# Substitutions in a minibinder against ribosomal protein S18-alanine N-acetyltransferase

The target is ribosomal protein S18-alanine N-acetyltransferase from Bacillota.

Target sequence: MFKIRKMIYSDIDLISELERKIFKNPWSYESFKSALNNEYAHYFVVEKNNDLIGYFGMIIVLDECQIHNIGIIEEEQNQGYGNKIMQYIVDYCKENNIKYISLEVREYNFKAIHLYSKFGFKKMSRINGYYTNPSEDGLLMRLDIGEKFERIENSSYRNVM

Starting minibinder: MREEEFEHKGVKIRSTRESAEEVLKEAVRELSEEYGVDKTNSFDLSIDEELDDDEYFEKVEAKFILIVPAFLFYAAKNQ

Here is the predicted structure of the unmutated complex.
């Protein structure tokens, strides 16, 4: 049974272990602890049959969201969980009146770029040498999930969806 | 002229409505130099000029708060 829930401090030991399996440049235990102490941070764990298989996190301030981490262990990849996680994030952001979601991705991670593009993320800019081990450029991608309003001060009309 | 000061994770800015975009850009430049990564084009720093002052500075603060952790998370992932 696939489940997403808030990350808690007792998750950090296992999440740190997963992190080292998922990424070549893993976050430390202290980085996760710092993230959970951040009032703007929204961190979640991903479970399958009560086993931790991944996690994701974002910073939300006002109407903007910045996705910082998404990780699923290798043996659980390509099972459609990326779609489920992205849908959860978009729904969570809509519930929190977020208008913009941004993320960075390796420029040659075509699978992730394709996934994000399916959710409406668009390439905004390129960051030279953003990633290491190995060295690779990064892409900034952004989703505009807010309905575009043309607003005239002192008038009240809304765009039809 | 209204001026606001914001601090997050040991970084400070002071901003008026007129100076906000440039102050945010300067914060990005200084942090980019500090962390050795060029993120000068990684943020949408534009703010709707039709917002009232309270809403305007709320957006300035939100943009600023989003800038700092981007560098901290970059450093944690790329050490």
């Amino acid at each position: 049974m696939f489940k997403i829930r808030k990350m808690i401090y007792s998750d950090i030991d296992l999440i740190s272990e997963l992190e080292r399996k998922i990424f070549k440049n893993p976050w430390s235990y202290e980085s996760f602890k710092s993230a959970l102490n951040n009032e703007y941070a929204h961190y979640f764990v991903v479970e399958k049959n009560n086993d931790l298989i991944g996690y994701f996190g974002m910073i939300i301030v006002l109407d903007e969201c910045q996705i910082h981490n998404i990780g699923i262990i290798e043996e659980e990849q390509n099972q459609g969980y990326g779609n489920k996680i992205m849908q959860y994030i978009v729904d969570y952001c809509k519930e929190n009146n977020i208008k913009y979601i941004s993320l960075e991705v390796r420029e040659y991670n075509f699978k992730a770029i394709h996934l994000y593009s399916k959710f409406g993320f668009k390439k905004m800019s390129r960051i030279n040498g953003y990633y290491t081990n190995p060295s690779e450029d990064g892409l900034l991608m952004r989703l505009d999930i807010g309905e575009k309003f043309e607003r005239i001060e002192n008038s009240s009309y809304r765009n039809v969806m | 002229m209204r001026e606001e000061e914001f601090e997050h994770k040991g970084v400070k800015i002071r901003s008026t409505r007129e100076s906000a975009e440039e102050v945010l850009k300067e914060a990005v430049r200084e942090l980019s130099e500090e962390y050795g990564v060029d993120k000068t084009n990684s943020f949408d720093l534009s703010i709707d000029e039709e917002l009232d002052d309270d809403e305007y500075f709320e957006k300035v603060e939100a943009k600023f708060i989003l800038i700092v952790p981007a560098f901290l998370f970059y450093a944690a992932k790329n050490q």

All structures here are computer models, and every effect on binding is predicted from them rather than measured.

Mutant 1. With A70F and F73H, both in its second helix, the binder is predicted to bind more weakly than the current lead, here the starting design. Binder F73 originally rests against target W27, I59 and H68, while A70 only grazes target Q66 and H68. The mutant cannot be placed reliably on the target, so its contacts offer no explanation.

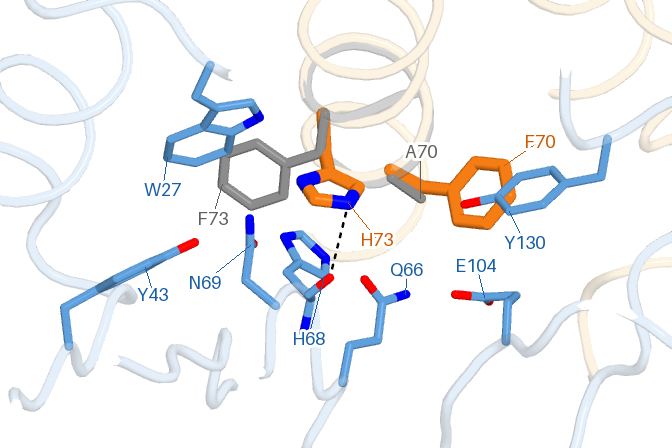
F73H and A70F near target W27, Q66, H68 and Y130, with old side chains in gray, new ones in orange and target residues in blue. In every panel, a dashed line is a polar contact in that particular model; a bond that most other predictions lack is treated as absent in the text.

Mutant 2. L66Q with A76V is expected to leave the binder holding the target far less tightly. In the current lead, L66 lies against target V61, E64 and Q66, and A76 against target W27. The new arrangement is uncertain, but a polar glutamine may be a poor replacement for leucine's hydrocarbon surface.

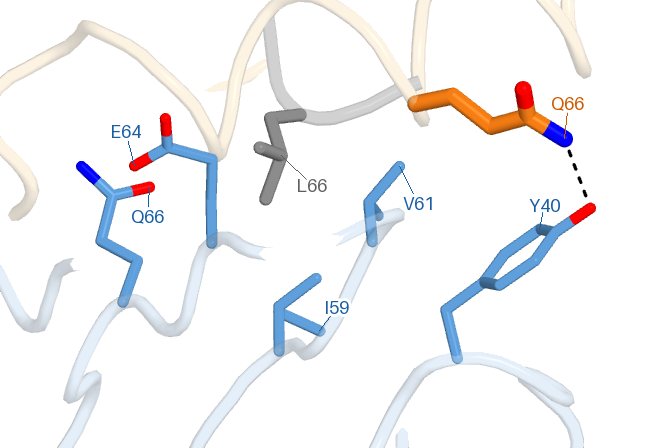
Binder L66Q beside target V61, E64 and Q66.

Mutant 3. K39F and A70F on the binder: predicted binding is about level with the current lead, which is kept. Loop residue 39 trades a salt bridge with target E104 for packing on target Y130, which F70 also meets. Binder P69 gains contact with target I59 and binder Y74 hydrogen-bonds to the Y130 backbone, while L66 loses its backbone hydrogen bond to target Q66. These gains and losses may cancel.

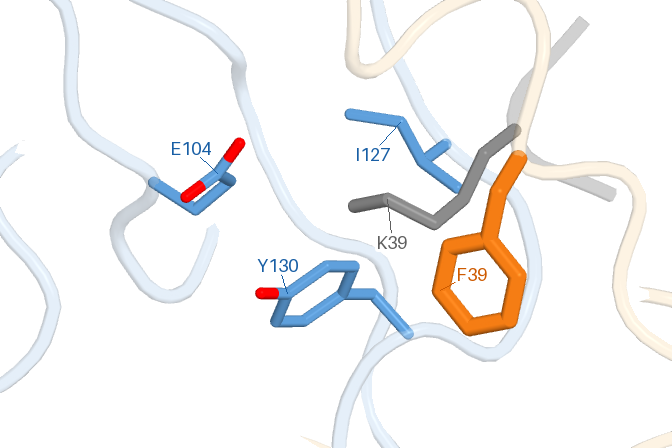
K39F with target E104, I127 and Y130.

Mutant 4. What K63N and A70S produce is weaker predicted binding. Binder K63, in the second helix, forms a salt bridge with target E64 that a neutral asparagine cannot reproduce. That is a plausible cost, although the mutant's placement is unresolved and the serine may contribute.

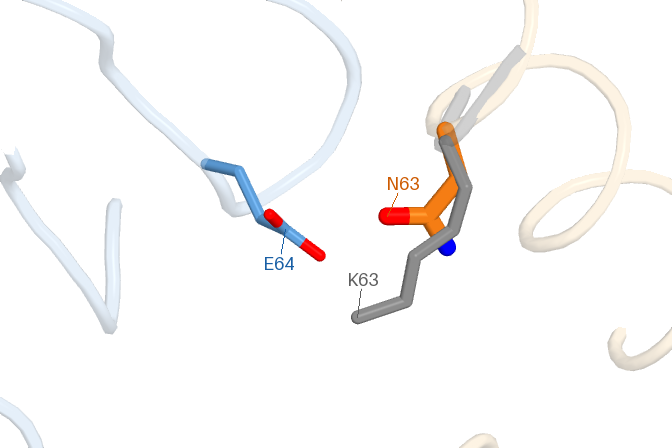
K63N beside target E64, with the mutant overlaid on the earlier design's pose.

Mutant 5. Carrying D38P and F73I, the binder is predicted to bind far more weakly than the current lead. Loop residue D38 hardly reaches target I127, but proline could restrict the loop's shape. Isoleucine removes the aromatic ring facing target W27 and H68. With no dependable model of this complex, both explanations remain conjecture.

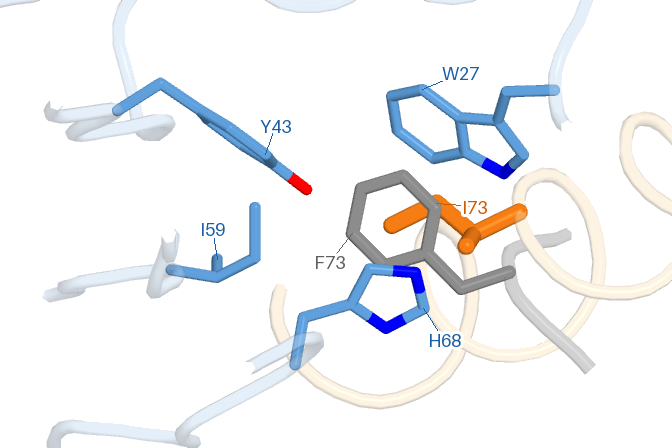
F73I among target W27, Y43, I59 and H68.

Mutant 6. F43L with F73Y is expected to loosen the binder's hold. Loop residue F43 makes only glancing contact with target Q66. Tyrosine keeps the ring at 73 but adds a hydroxyl, for which there may be little room among target W27, I59 and H68; the modelled arrangement is too uncertain to tell.

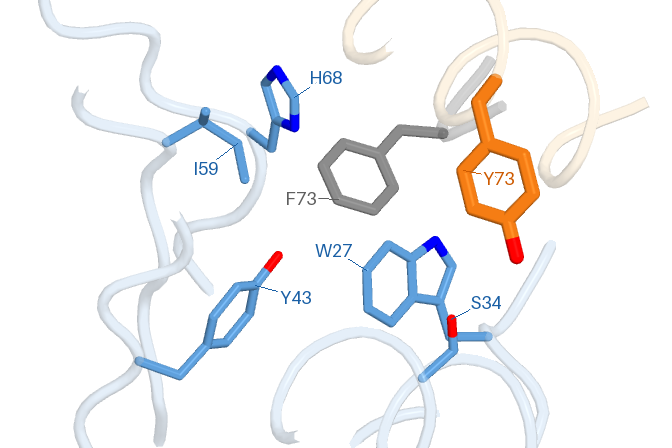
F73Y near target W27, S34, I59 and H68, superimposed on the earlier design's pose.

Mutant 7. F73H and K77R on the binder: predicted binding rises sharply, and this mutant becomes the current lead. H73 still packs against target W27 and H68, and adds hydrogen bonds, impossible for a phenyl ring, to the H68 backbone and target N69. Where K77 touched W27 and made a backbone hydrogen bond with target N25, R77 keeps both partners, pairs with the charge of target E19, lies against target F23 and hydrogen-bonds to N69. This patch seems to suit flat, polar groups that can both pack and bond. Neither substitution earns sole credit, and F73H fared differently alongside A70F.

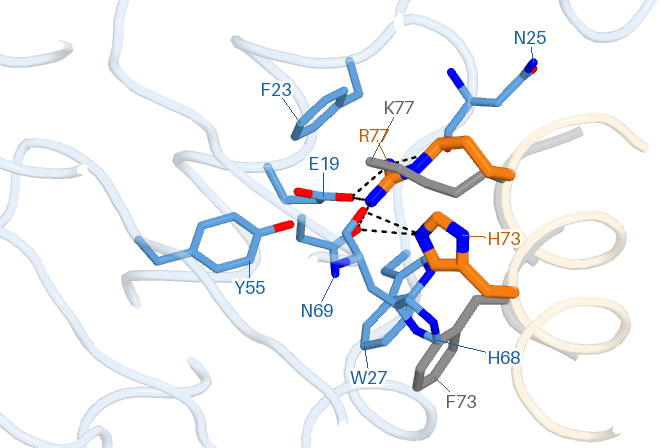
K77R and F73H with target E19, F23, N25, W27, H68 and N69.

Mutant 8. What V37L and Y74F produce is far weaker computed binding. Loop residue 37 and helix residue 74 both lean on target Y130 before and after, so the contacts do not explain the drop. Leucine's extra bulk or the missing tyrosine hydroxyl could matter, conservative as both changes look.

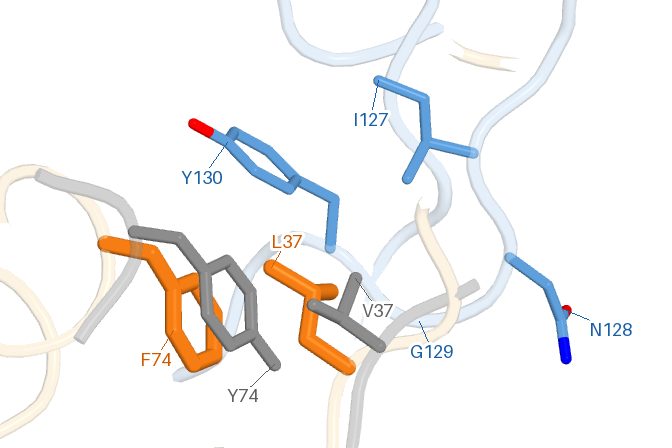
V37L and Y74F beside target I127 through Y130.

Mutant 9. With S42E and P69E, the binder is predicted to bind far more strongly than the current lead and replaces it, retaining H73 and R77. Loop residue S42 scarcely reaches the target, whereas E42 hydrogen-bonds to target S125 and rests on I127 and L140. In the second helix, E69 keeps proline's contact with target I59 and adds a hydrogen bond to target N38. Glutamate's reach probably helps, and removing proline may steady the helix, but the two substitutions' shares are unknown.

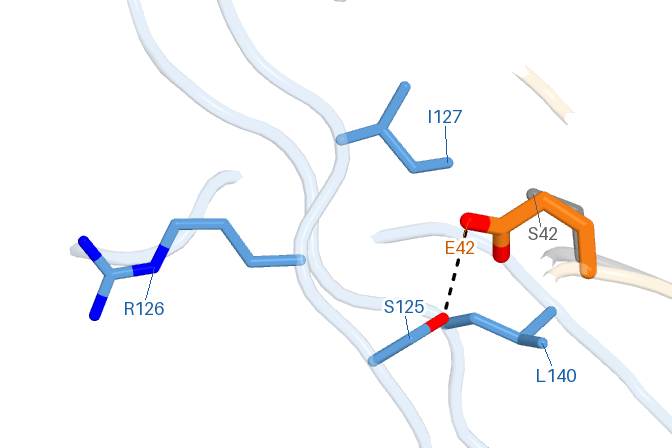
S42E with target S125, R126, I127 and L140.

Mutant 10. A62L with A70Q is expected to leave the binder far less tightly bound. Residue 62 still meets target V61 and L62, and Q70 gains packing on target Q66 and a hydrogen bond to target E104. Binder H73 also gains a hydrogen bond to target H68. However, binder E58 and I65 lose their packing on target L62 and V61 respectively, K59 loses its salt bridge to target D63, and D44 nears the like-charged target E64. The larger side chains may displace the binder, costing more than they add.

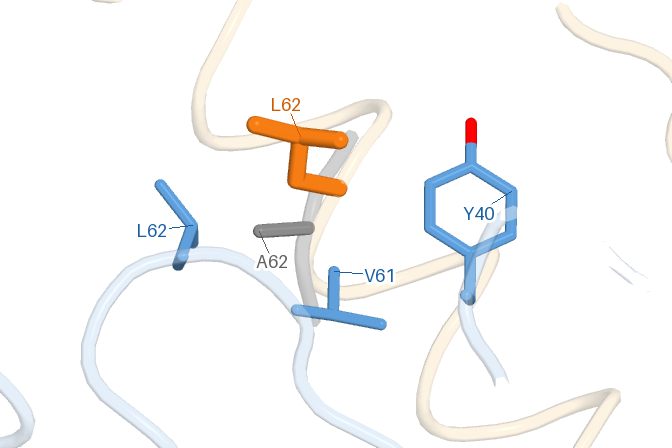
Binder A62L facing target Y40, V61 and L62.

Mutant 11. L66A and R77L on the binder: predicted binding falls steeply. No trustworthy placement emerges, but alanine offers less surface to target V61, E64 and Q66. Leucine, in turn, cannot supply arginine's salt bridge to target E19 or its side-chain hydrogen bonds. Either loss could be responsible.

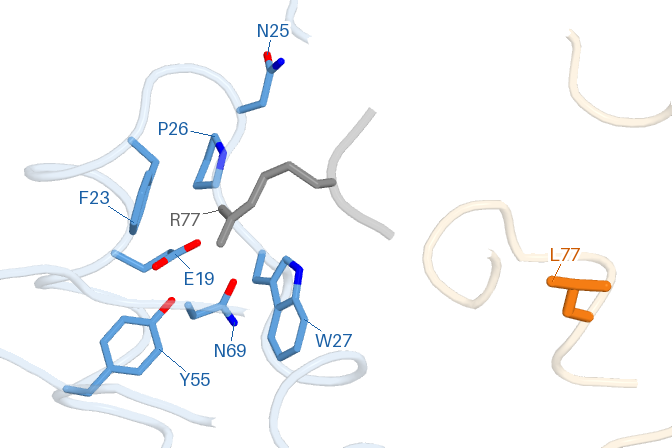
R77L near target E19, F23, N25, W27 and N69, overlaid on the earlier design's pose.

Mutant 12. What A70V and Y74F produce is much weaker predicted binding. V70 now presses on target Q66, and F74 stays against target Y130. Binder L66, though, loses its packing and backbone hydrogen bond with Q66, and H73 loses its bond to the target H68 backbone. Branched valine may disturb its helical neighbors, although Y74F also featured in the decline of mutant 8.

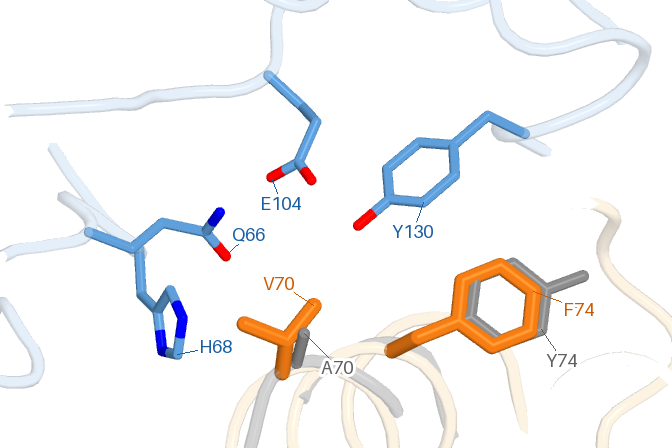
A70V and Y74F with target Q66, H68, E104 and Y130.

Mutant 13. Bearing A62F and H73N, the binder is computed to bind far more weakly than the current lead. N73 touches and hydrogen-bonds to target H68, but lacks histidine's links to target W27, N69 and the H68 backbone. F62 remains against target V61 and L62, while binder E58 slips off the latter. Both the lost ring at 73 and the added bulk at 62 are plausible causes.

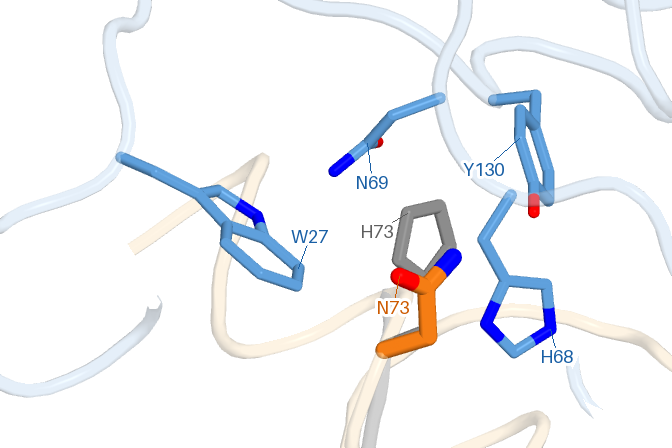
H73N among target W27, H68, N69 and Y130.

Mutant 14. K59E with A76R is expected to leave the binder holding less tightly. Both helix positions keep their packing, 59 on target L62 and 76 on target W27. Reversing the charge at 59 ends a like-charge approach to target K99, but breaks the salt bridge and sets an acid beside target D63 and E64, probably a poor exchange.

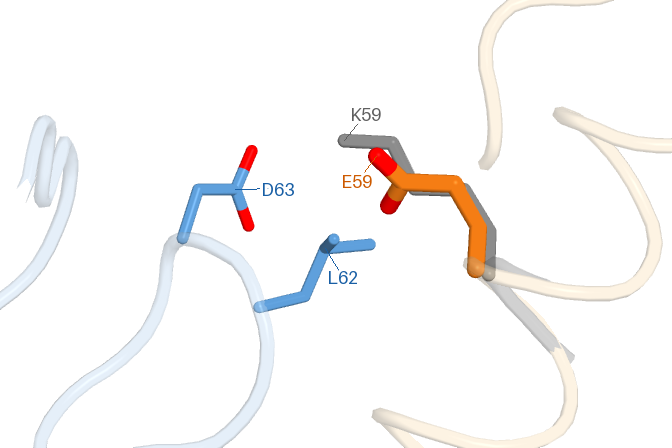
K59E beside target L62 and D63.

Mutant 15. K59M and L66V on the binder: predicted binding is down against the current lead. Uncharged M59 only brushes target L62 and D63, again forfeiting the salt bridge. V66 retains leucine's partners, but binder A62 loses contact with target V61. The result is consistent with a useful positive charge at 59, without isolating it.

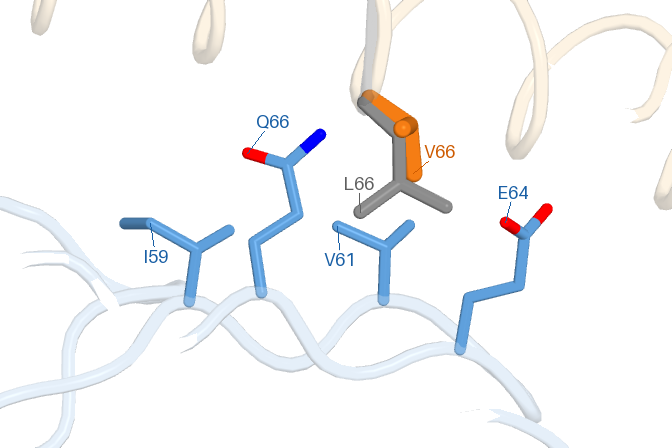
Binder L66V with target I59, V61, E64 and Q66.

Mutant 16. What E58A and K63R produce is essentially unaltered predicted binding, so the current lead stays. A58 largely gives up glutamate's contact with target L62. R63 preserves the salt bridge to target E64 and adds packing there, and binder K59 also pairs with E64, perhaps offsetting the loss.

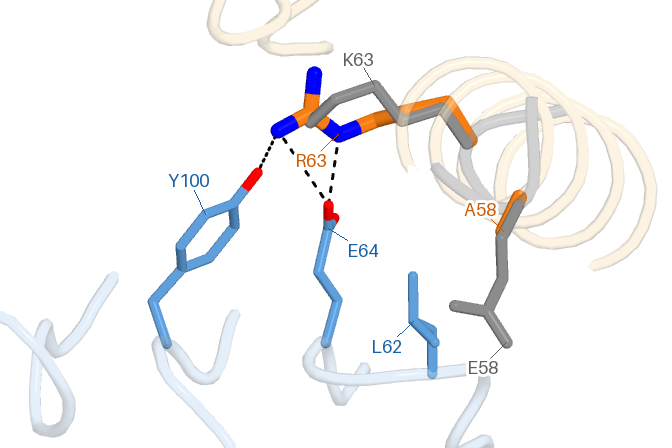
K63R and E58A near target L62, E64 and Y100.

Mutant 17. With V37G and R77K, the binder is predicted to bind more weakly than the current lead. Glycine all but abandons the loop's contact with target Y130. K77 merely skims target N25 and W27, without arginine's links to target E19, F23 and N69. Positive charge alone may not suffice at 77, though the glycine could share the blame.

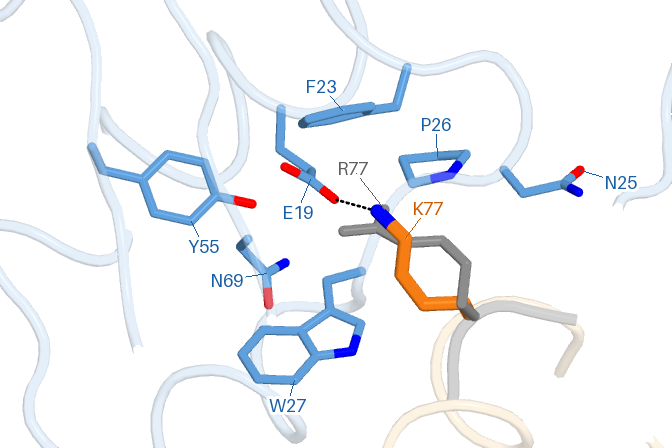
R77K with target E19, F23, N25, W27 and N69.

The best design overall is mutant 9, which carries S42E, P69E, F73H and K77R. Its interface is modelled with confidence, and it is predicted to bind far more strongly than the starting design.

Final sequence: MREEEFEHKGVKIRSTRESAEEVLKEAVRELSEEYGVDKTNEFDLSIDEELDDDEYFEKVEAKFILIVEAFLHYAARNQ

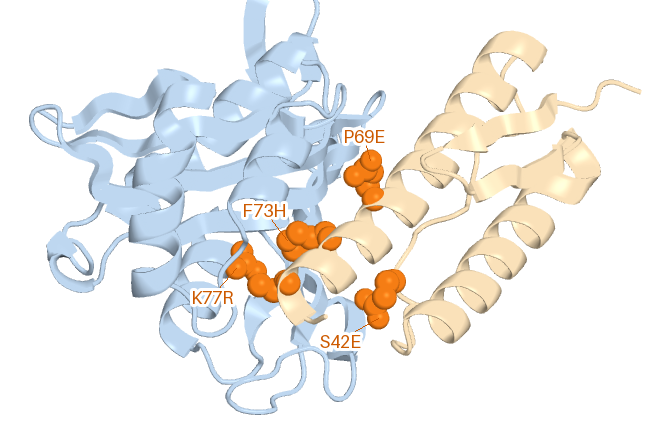
The final complex, with the target in pale blue, the binder in pale orange and the side chains changed from the start as orange spheres.

The predictions favor a binder whose second helix carries most of the interface, with side chains that combine packing and polar bonding. These are histidine at 73 together with arginine at 77, around target E19, W27, H68 and N69, and glutamates at helix position 69 and loop position 42, reaching target N38 and S125. They also favor keeping leucine at 66 against target V61, positive residues at 59 and 63 opposite target D63 and E64, and valine at 37 with tyrosine at 74 on target Y130.

Because the substitutions come in pairs, single-position rules remain inferences. Within that limit, the predictions argue against enlarging the alanines at 62, 70 and 76, shrinking L66 or making it polar, placing an acid at 59, and removing the ring at 73, the hydroxyl at 74 or the arginine at 77.